# Nanobody design against a Nocardiaceae DUF732 domain-containing protein

Target sequence: MTTVPPPAPLPPAPPAAGGIDSRSPDRIVADSGERGQRYLAALRVAGIPPTGMDAAEVLYAQGTCEALARGDARSSVLAEFDSVGTAYAQFLPMPADRIAEIYVSTAERTYC

Starting nanobody (numbered sequentially, like the target): EVQLVESGGGLVQAGGSLRLSCVASGIDISIYAMAWYRQPPGNERDWVATIAGLYRKYADSVKGRFTVSRDNAKNTLYLQMNSLEPEDTATYYCWDLENEIWGQGTLVTVSS

Predicted starting complex, target first:
């Protein structure tokens, strides 16, 4: 079968001077260093399995720590994880609010 | 199958505003790290913004003018572009960092 591939598919963009988050998922995780590894491991111990979203999870921690550092109320930070908690509760046998609390408290303990 | 479909591009005068949309299917954007990139005519693709959970980061060239957001109920990522300049002319793409999937793009043309 002679399927024509899409013309000139764009390669993954190399890091640009102003492209702090043009990094690949693996690069994002690697850049988080030892604290990123401790955070990810602690999530697994708390019951969040590895799902191939380690980069997103590291960025969750970064965003949580930044929000708390600028003085956002912890309840507001938790509320931002309601969607994450609801989505994961479709796959995990734990309630959405428990999942949200795990993400926030684990970041506080290991990443912030 | 994961698909990302951008829309909302068009012709706008300098100083104007546009809001781009990226409708996702096959993934839940609330748990993935998502980004906007743009490719100016005849140039390489540049990173614009990244969103994951509470994490939001912008390229210096758009900081203060562009805002990334999402509506989890609609599984849609947004880019609000204000104070547009001719240098913002590009095809804009949304990007799923973990699945490494691009949308097909939406063209924004800013006339002087």
């Amino acid at each position: 079968m002679t399927t024509v591939p899409p013309p000139a598919p764009l390669p993954p963009a190399p890091p640009a001077a102003g492209g702090i988050d043009s990094r690949s998922p693996d690069r994002i995780v690697a850049d988080s260093g030892e604290r990123g590894q401790r955070y990810l491991a602690a999530l697994r111990v708390a019951g969040i399995p590895p799902t191939g979203m380690d980069a997103a999870e590291v960025l969750y921690a970064q965003g949580t720590c930044e929000a708390l550092a600028r003085g956002d109320a912890r309840s507001s930070v938790l509320a931002e994880f309601d969607s994450v908690g609801t989505a994961y509760a479709q796959f995990l046998p734990m309630p959405a609010d428990r999942i949200a609390e795990i993400y926030v408290s684990t970041a506080e303990r290991t990443y912030c | 199958e994961v698909q990302l479909v951008e829309s909302g591009g068009g012709l706008v005068q300098a100083g104007g505003s546009l809001r781009l949309s990226c409708v996702a299917s096959g993934i839940d954007i609330s748990i993935y790290a998502m980004a906007w990139y743009r490719q100016p005519p005849g140039n390489e693709r540049d990173w614009v913004a990244t969103i994951a959970g509470l994490y939001r980061k912008y390229a210096d060239s758009v900081k203060g003018r562009f805002t990334v957001s999402r509506d989890n109920a609609k599984n849609t990522l947004y880019l609000q572009m204000n104070s547009l300049e001719p240098e913002d002319t590009a095809t804009y793409y949304c990007w799923d960092l973990e699945n490494e999937i691009w949308g097909q793009g939406t063209l924004v043309t800013v006339s002087s």

All structures and outcomes here are predictions of the interface and its quality, untested by experiment.

## 1. I31L/Y55N

With I31L/Y55N, the modelled interface deteriorates sharply from the starting baseline. In that baseline, binder I31 in CDR1 rests against target M53 and V84, and its backbone hydrogen-bonds to target Y60. Binder Y55 in CDR2 hydrogen-bonds to target D21 and lies across D21, L59, Q62 and G63. The mutant cannot be placed reliably, so its contacts cannot tell us which change matters.

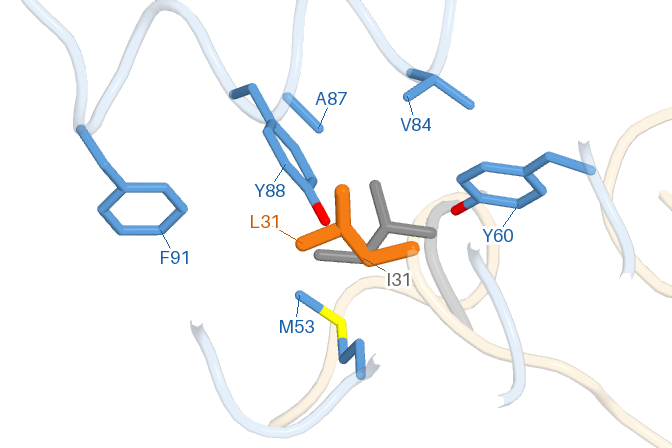
I31L laid onto the baseline pose near target M53, Y60 and V84, with the old side chain gray, the new one orange and target residues blue. The close-ups each come from a single predicted structure, whose polar contacts are dashed; only those that persist from model to model count as bonds in the text.

## 2. Y55N

Y55N alone ranks worse than the baseline. Asparagine hydrogen-bonds to target Q62 and the L59 backbone and still touches G63, but no longer reaches D21. Tyrosine spans the gap between that target loop and the helix, and new polar bonds apparently cannot replace its broad ring and hydroxyl.

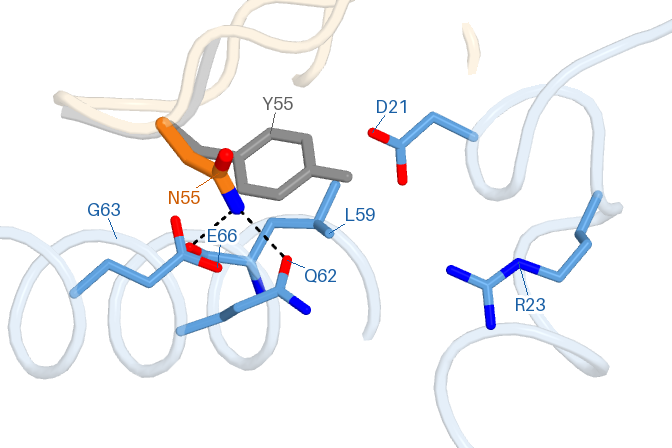
Y55N with target D21, L59, Q62 and G63.

## 3. L54F

Predicted affinity falls steeply with L54F. The CDR2 leucine fits against target G63, V77 and E80, whereas phenylalanine keeps E80 and trades the others for A67. A helical glycine leaves a hollow for a visiting side chain, and the rigid ring seems unable to settle into this one.

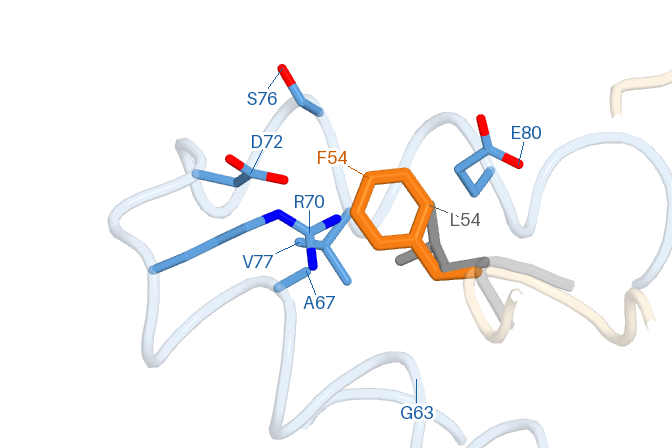
L54F with target G63, A67, V77 and E80.

## 4. I31M/E98F

The I31M/E98F mutant ranks far below the baseline. Binder M31 keeps target M53 and the Y60 bond, but shifts from V84 to A87 and Y88. In CDR3, E98 touches target M53 and hydrogen-bonds to the A56 backbone; phenylalanine retains M53 and adds P25 but cannot make that bond. Binder A33 also leaves target A56. Either change could be responsible.

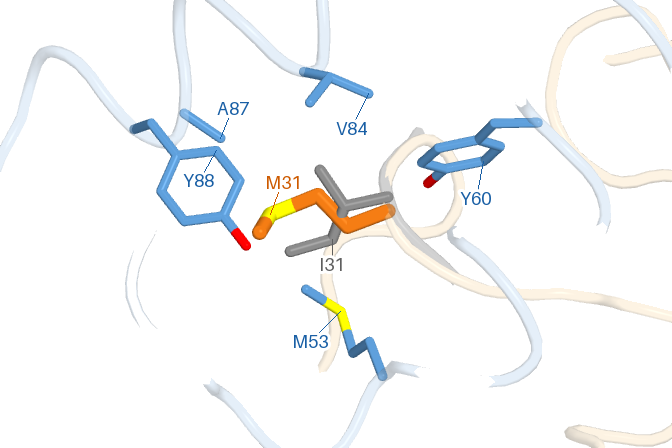
I31M with target M53, Y60, V84, A87 and Y88.

## 5. G53S

G53S improves the modelled interface and becomes the baseline. The CDR2 glycine only grazes target Y60, while serine sits against it and hydrogen-bonds to the target E80 backbone. Next door, binder L54 gains target T64 and F81. A small polar side chain probably fills spare room and anchors the loop without crowding it.

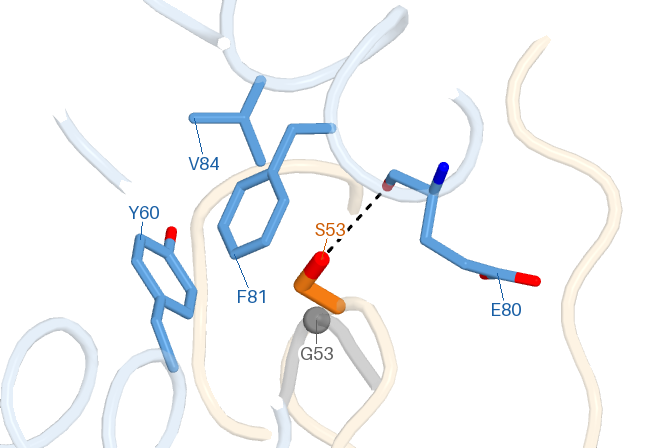
G53S with target Y60, E80, F81 and V84.

## 6. I31L/E98G

For I31L/E98G, predicted affinity falls a long way. Binder L31 keeps the isoleucine's contacts, which now include target Y88, and adds A87. Glycine at binder position 98 gives up target M53 and the A56 backbone bond, and may also loosen CDR3. That is a plausible cost, though the changes are not separated here. A new salt bridge from binder R56 to target E80 does not compensate.

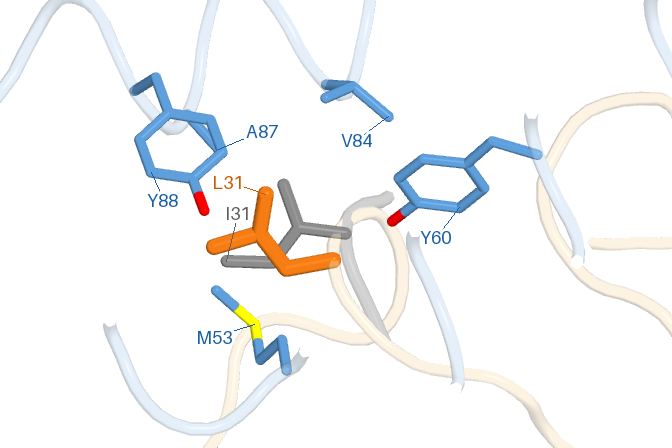
I31L with target M53, Y60, V84, A87 and Y88.

## 7. Y32N/S53R

Y32N/S53R ranks much worse than the baseline. In CDR1, N32 touches target M53 just as tyrosine does. Binder R53 preserves the serine's contacts, reaches target V84 and hydrogen-bonds to S83. However, binder S30 loses target S83, and binder L54 loses T64 and F81. The long arginine may displace its neighbours, although Y32N could contribute too.

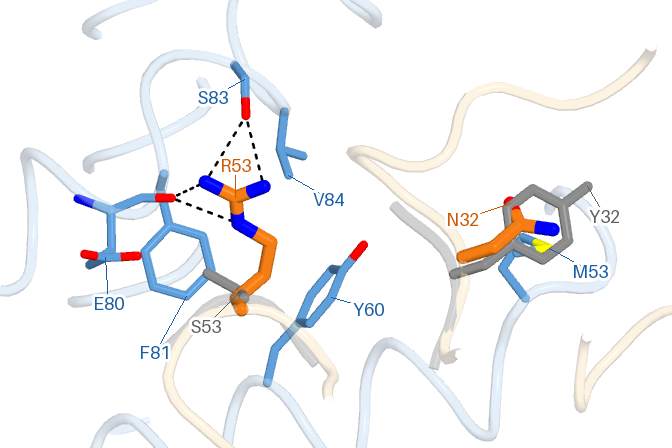
S53R and Y32N with target M53, Y60, E80, S83 and V84.

## 8. I31L

With I31L alone, the modelled interface deteriorates. Leucine retains target M53, V84, Y88 and the Y60 bond and adds A87, so the local contacts do not explain the result. Farther away, binder R45 shifts from target L10 to P11, and binder W102 loses P12. The drop is smaller than for mutant 6, suggesting that E98G adds a cost there.

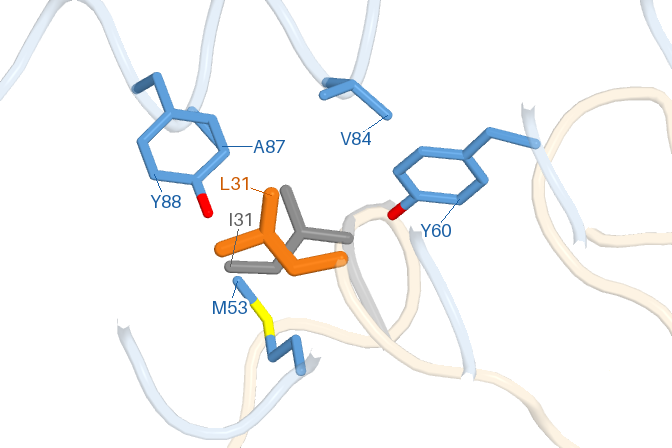
I31L with target M53, Y60, V84, A87 and Y88.

## 9. E98M

Predicted affinity rises with E98M, which is carried forward into the baseline. Methionine forgoes the glutamate's bond to the target A56 backbone and instead nestles against M53, A55 and A56. These side chains are nonpolar, so a flexible hydrophobic partner likely suits them better than a charge that must shed water. Binder E100 also picks up target P25.

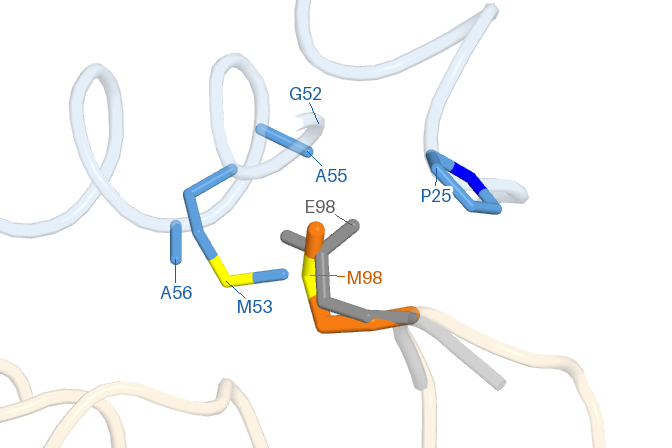
E98M with target M53, A55 and A56.

## 10. I31L

On the baseline containing E98M, I31L again ranks worse. Leucine keeps target V84, Y88 and the Y60 bond and adds A87, this time losing M53. Framework W47 also loses its bond to the target D21 backbone. Since mutant 8 keeps M53 and still declines, isoleucine's shape, branched close to the backbone, may matter more than any single contact.

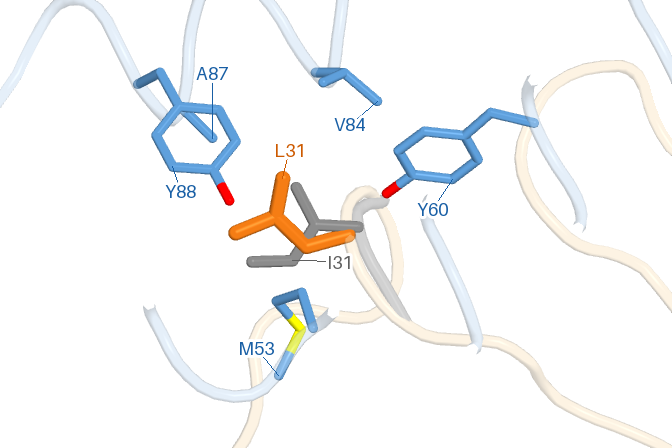
I31L with target M53, Y60, V84, A87 and Y88.

## 11. Y32M/L54I

Y32M/L54I ranks better, and both changes join the baseline. Binder M32 preserves the contact with target M53. Binder I54 keeps target G63, T64, E80 and F81 while exchanging Y60 for V77, and binder T50 regains target D21. Isoleucine may fit better between the helices, or methionine may better suit its nonpolar partner; neither is tested alone.

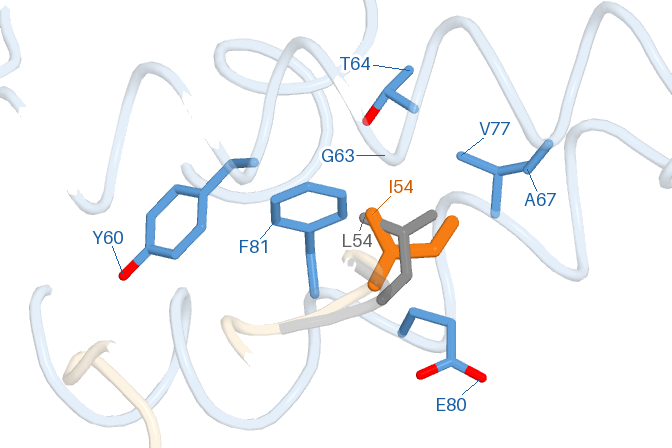
L54I with target Y60, G63, T64, V77, E80 and F81.

## 12. L97A

L97A lowers predicted affinity relative to the baseline. The CDR3 leucine covers target P25 and I28, while alanine only brushes P25. The likely cost is an uncovered hydrophobic patch, which new framework contacts with target P11 and S22 do not offset.

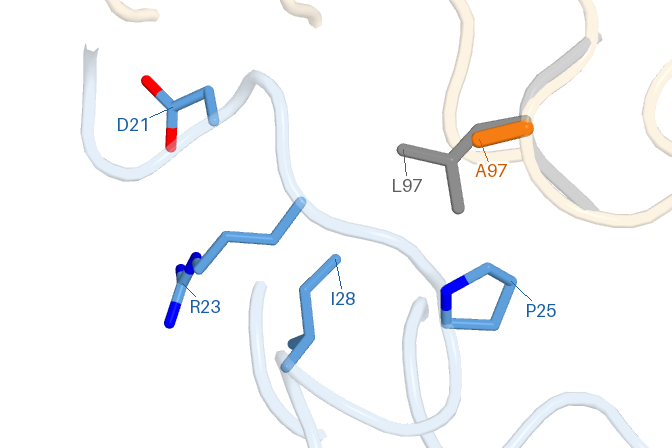
L97A with target P25 and I28.

## 13. I31W/S53T

The modelled interface deteriorates greatly with I31W/S53T. Binder W31 holds target V84, Y88 and the Y60 bond, gaining A87 but losing M53. Binder T53 touches target Y60, E80 and F81, yet lacks the serine's bond to the E80 backbone. Threonine's extra methyl may turn its hydroxyl away, and tryptophan may be too bulky, but their effects cannot be separated.

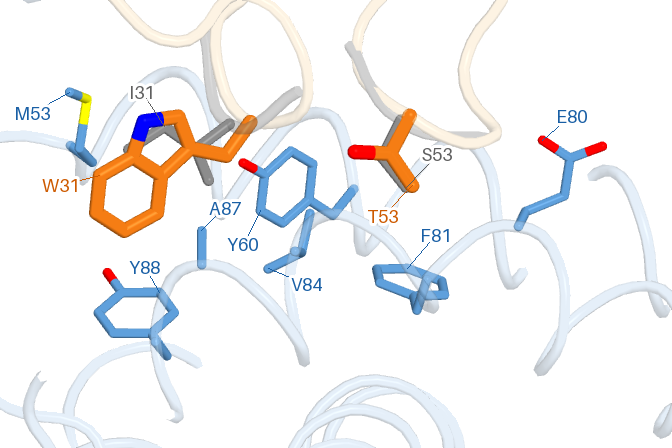
I31W and S53T with target M53, Y60, E80, F81, V84 and Y88.

## 14. I31A

The I31A mutant ranks below the baseline. Alanine retains target Y88 and the Y60 bond, which needs only the binder's backbone, but falls short of target M53 and V84. This suggests that the site needs enough hydrophobic volume as well as a suitable shape.

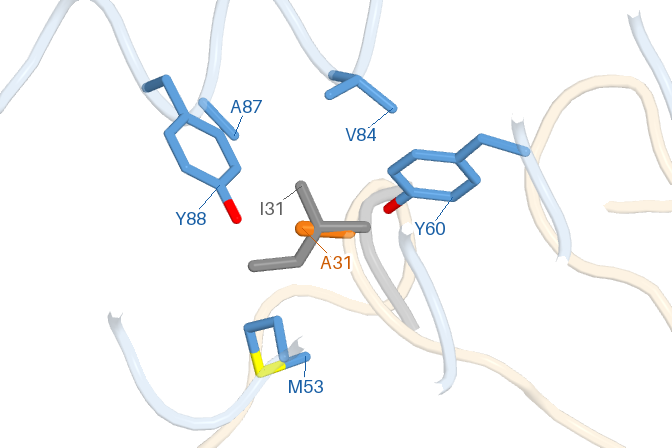
I31A with target M53, Y60, V84 and Y88.

## 15. S53K

S53K brings a large fall in predicted affinity. Lysine keeps target Y60 and the E80 backbone bond, adds F81 and V84, and hydrogen-bonds to S83. As with arginine in mutant 7, binder S30 loses target S83. A long, charged side chain probably crowds this largely nonpolar site, despite the added contacts.

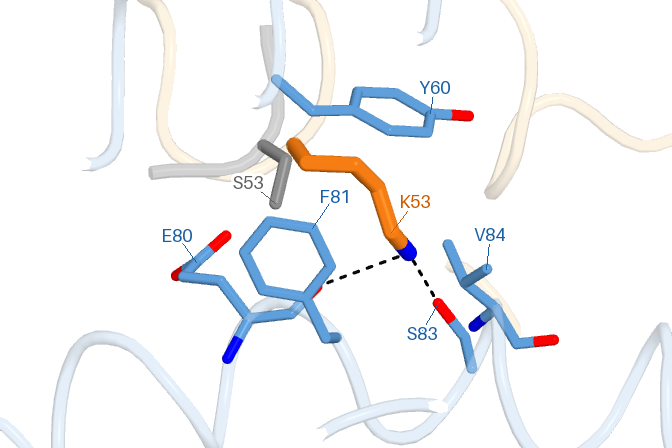
S53K with target Y60, E80, F81, S83 and V84.

## 16. R56D/K57R

R56D/K57R ranks far worse and yields no dependable binding arrangement. In the baseline, these CDR2 residues form salt bridges, binder R56 with target E80 and binder K57 with target E66. Aspartate would set a negative charge against E80, while arginine preserves the charge at position 57. Repulsion is a reasonable guess, but neither change is isolated.

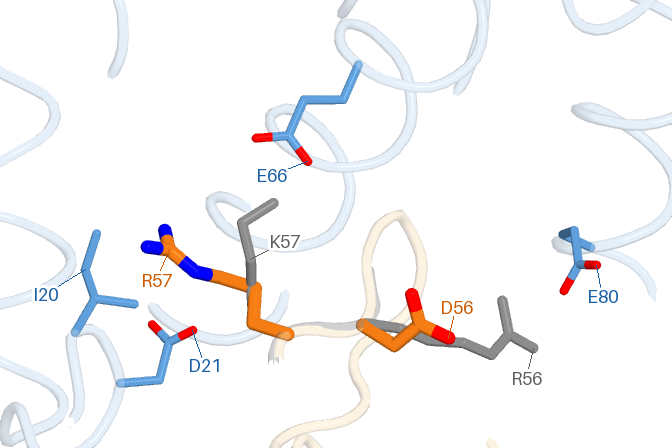
K57R and R56D laid onto the baseline pose near target E66 and E80.

## 17. L97V

With L97V, predicted affinity is essentially unchanged, and the baseline keeps leucine. Valine makes only light contact with target R23, P25 and I28, where leucine sits firmly against the latter two. Unlike alanine it still reaches I28, so modest hydrophobic cover may be enough.

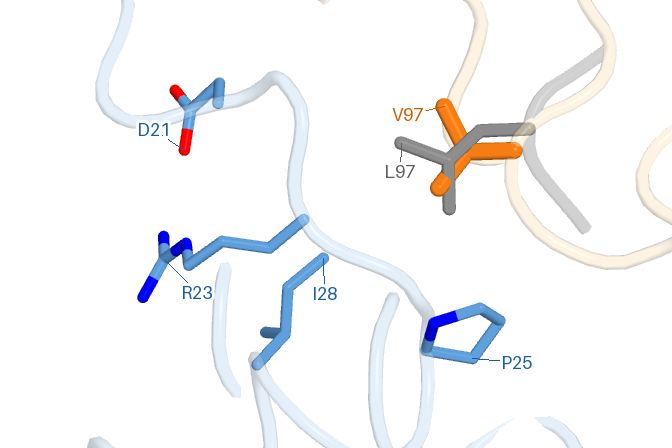
L97V with target R23, P25 and I28.

## 18. A52F

A52F makes the modelled interface deteriorate severely, leaving no reliable placement. The CDR2 alanine lies directly against target L59 and Y60. Its methyl group probably uses the available space, so a phenyl ring would hold the binder away from the helix.

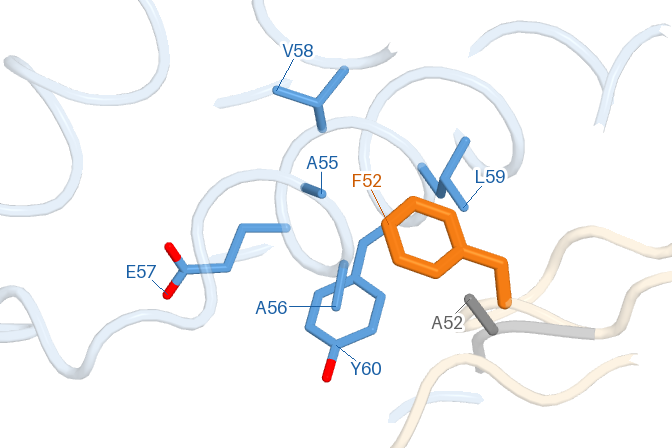
A52F laid onto the baseline pose near target A56, L59 and Y60.

## The final design and what the target wants

The best design overall is mutant 11, carrying Y32M/G53S/L54I/E98M. It ranks far better than the start, and its interface is predicted with confidence.

Final sequence: EVQLVESGGGLVQAGGSLRLSCVASGIDISIMAMAWYRQPPGNERDWVATIASIYRKYADSVKGRFTVSRDNAKNTLYLQMNSLEPEDTATYYCWDLMNEIWGQGTLVTVSS

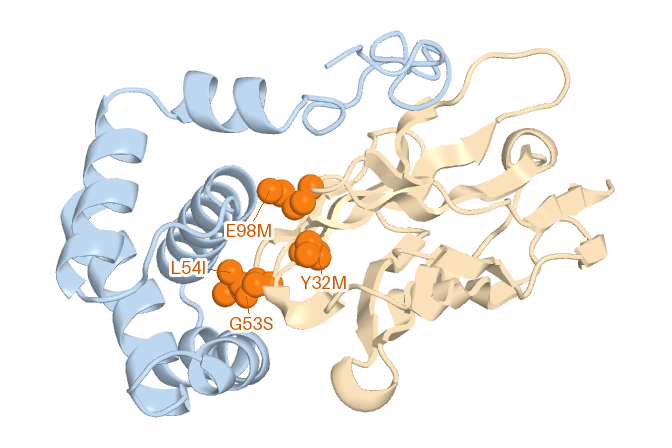
The final complex, target pale blue and binder pale orange, with side chains that differ from the start as orange spheres.

The predictions favor a closely fitted CDR2 against the target's helices. That means a small A52 against target L59 and Y60, a short, polar S53 bonding to the target E80 backbone, and a branched aliphatic residue at 54 between target G63, V77 and F81. Binder Y55 links target D21 to the helix, and positive charges at 56 and 57 complement target E80 and E66.

On either side, they favor medium-sized hydrophobic residues: isoleucine at binder position 31 against target M53, V84 and Y88, methionine at 98 against target M53, A55 and A56, and leucine or valine at 97 near target P25 and I28. Methionine at 32 is compatible, though its own contribution is unknown.

The predictions argue against phenylalanine at binder positions 52 and 54, a long basic residue at 53, asparagine at 55, leucine at 31, and alanine at 31 or 97. Charge reversal at 56 and glycine or phenylalanine at 98 are suspect, but appear only alongside other changes. Throughout, fit seems a better guide than added contacts.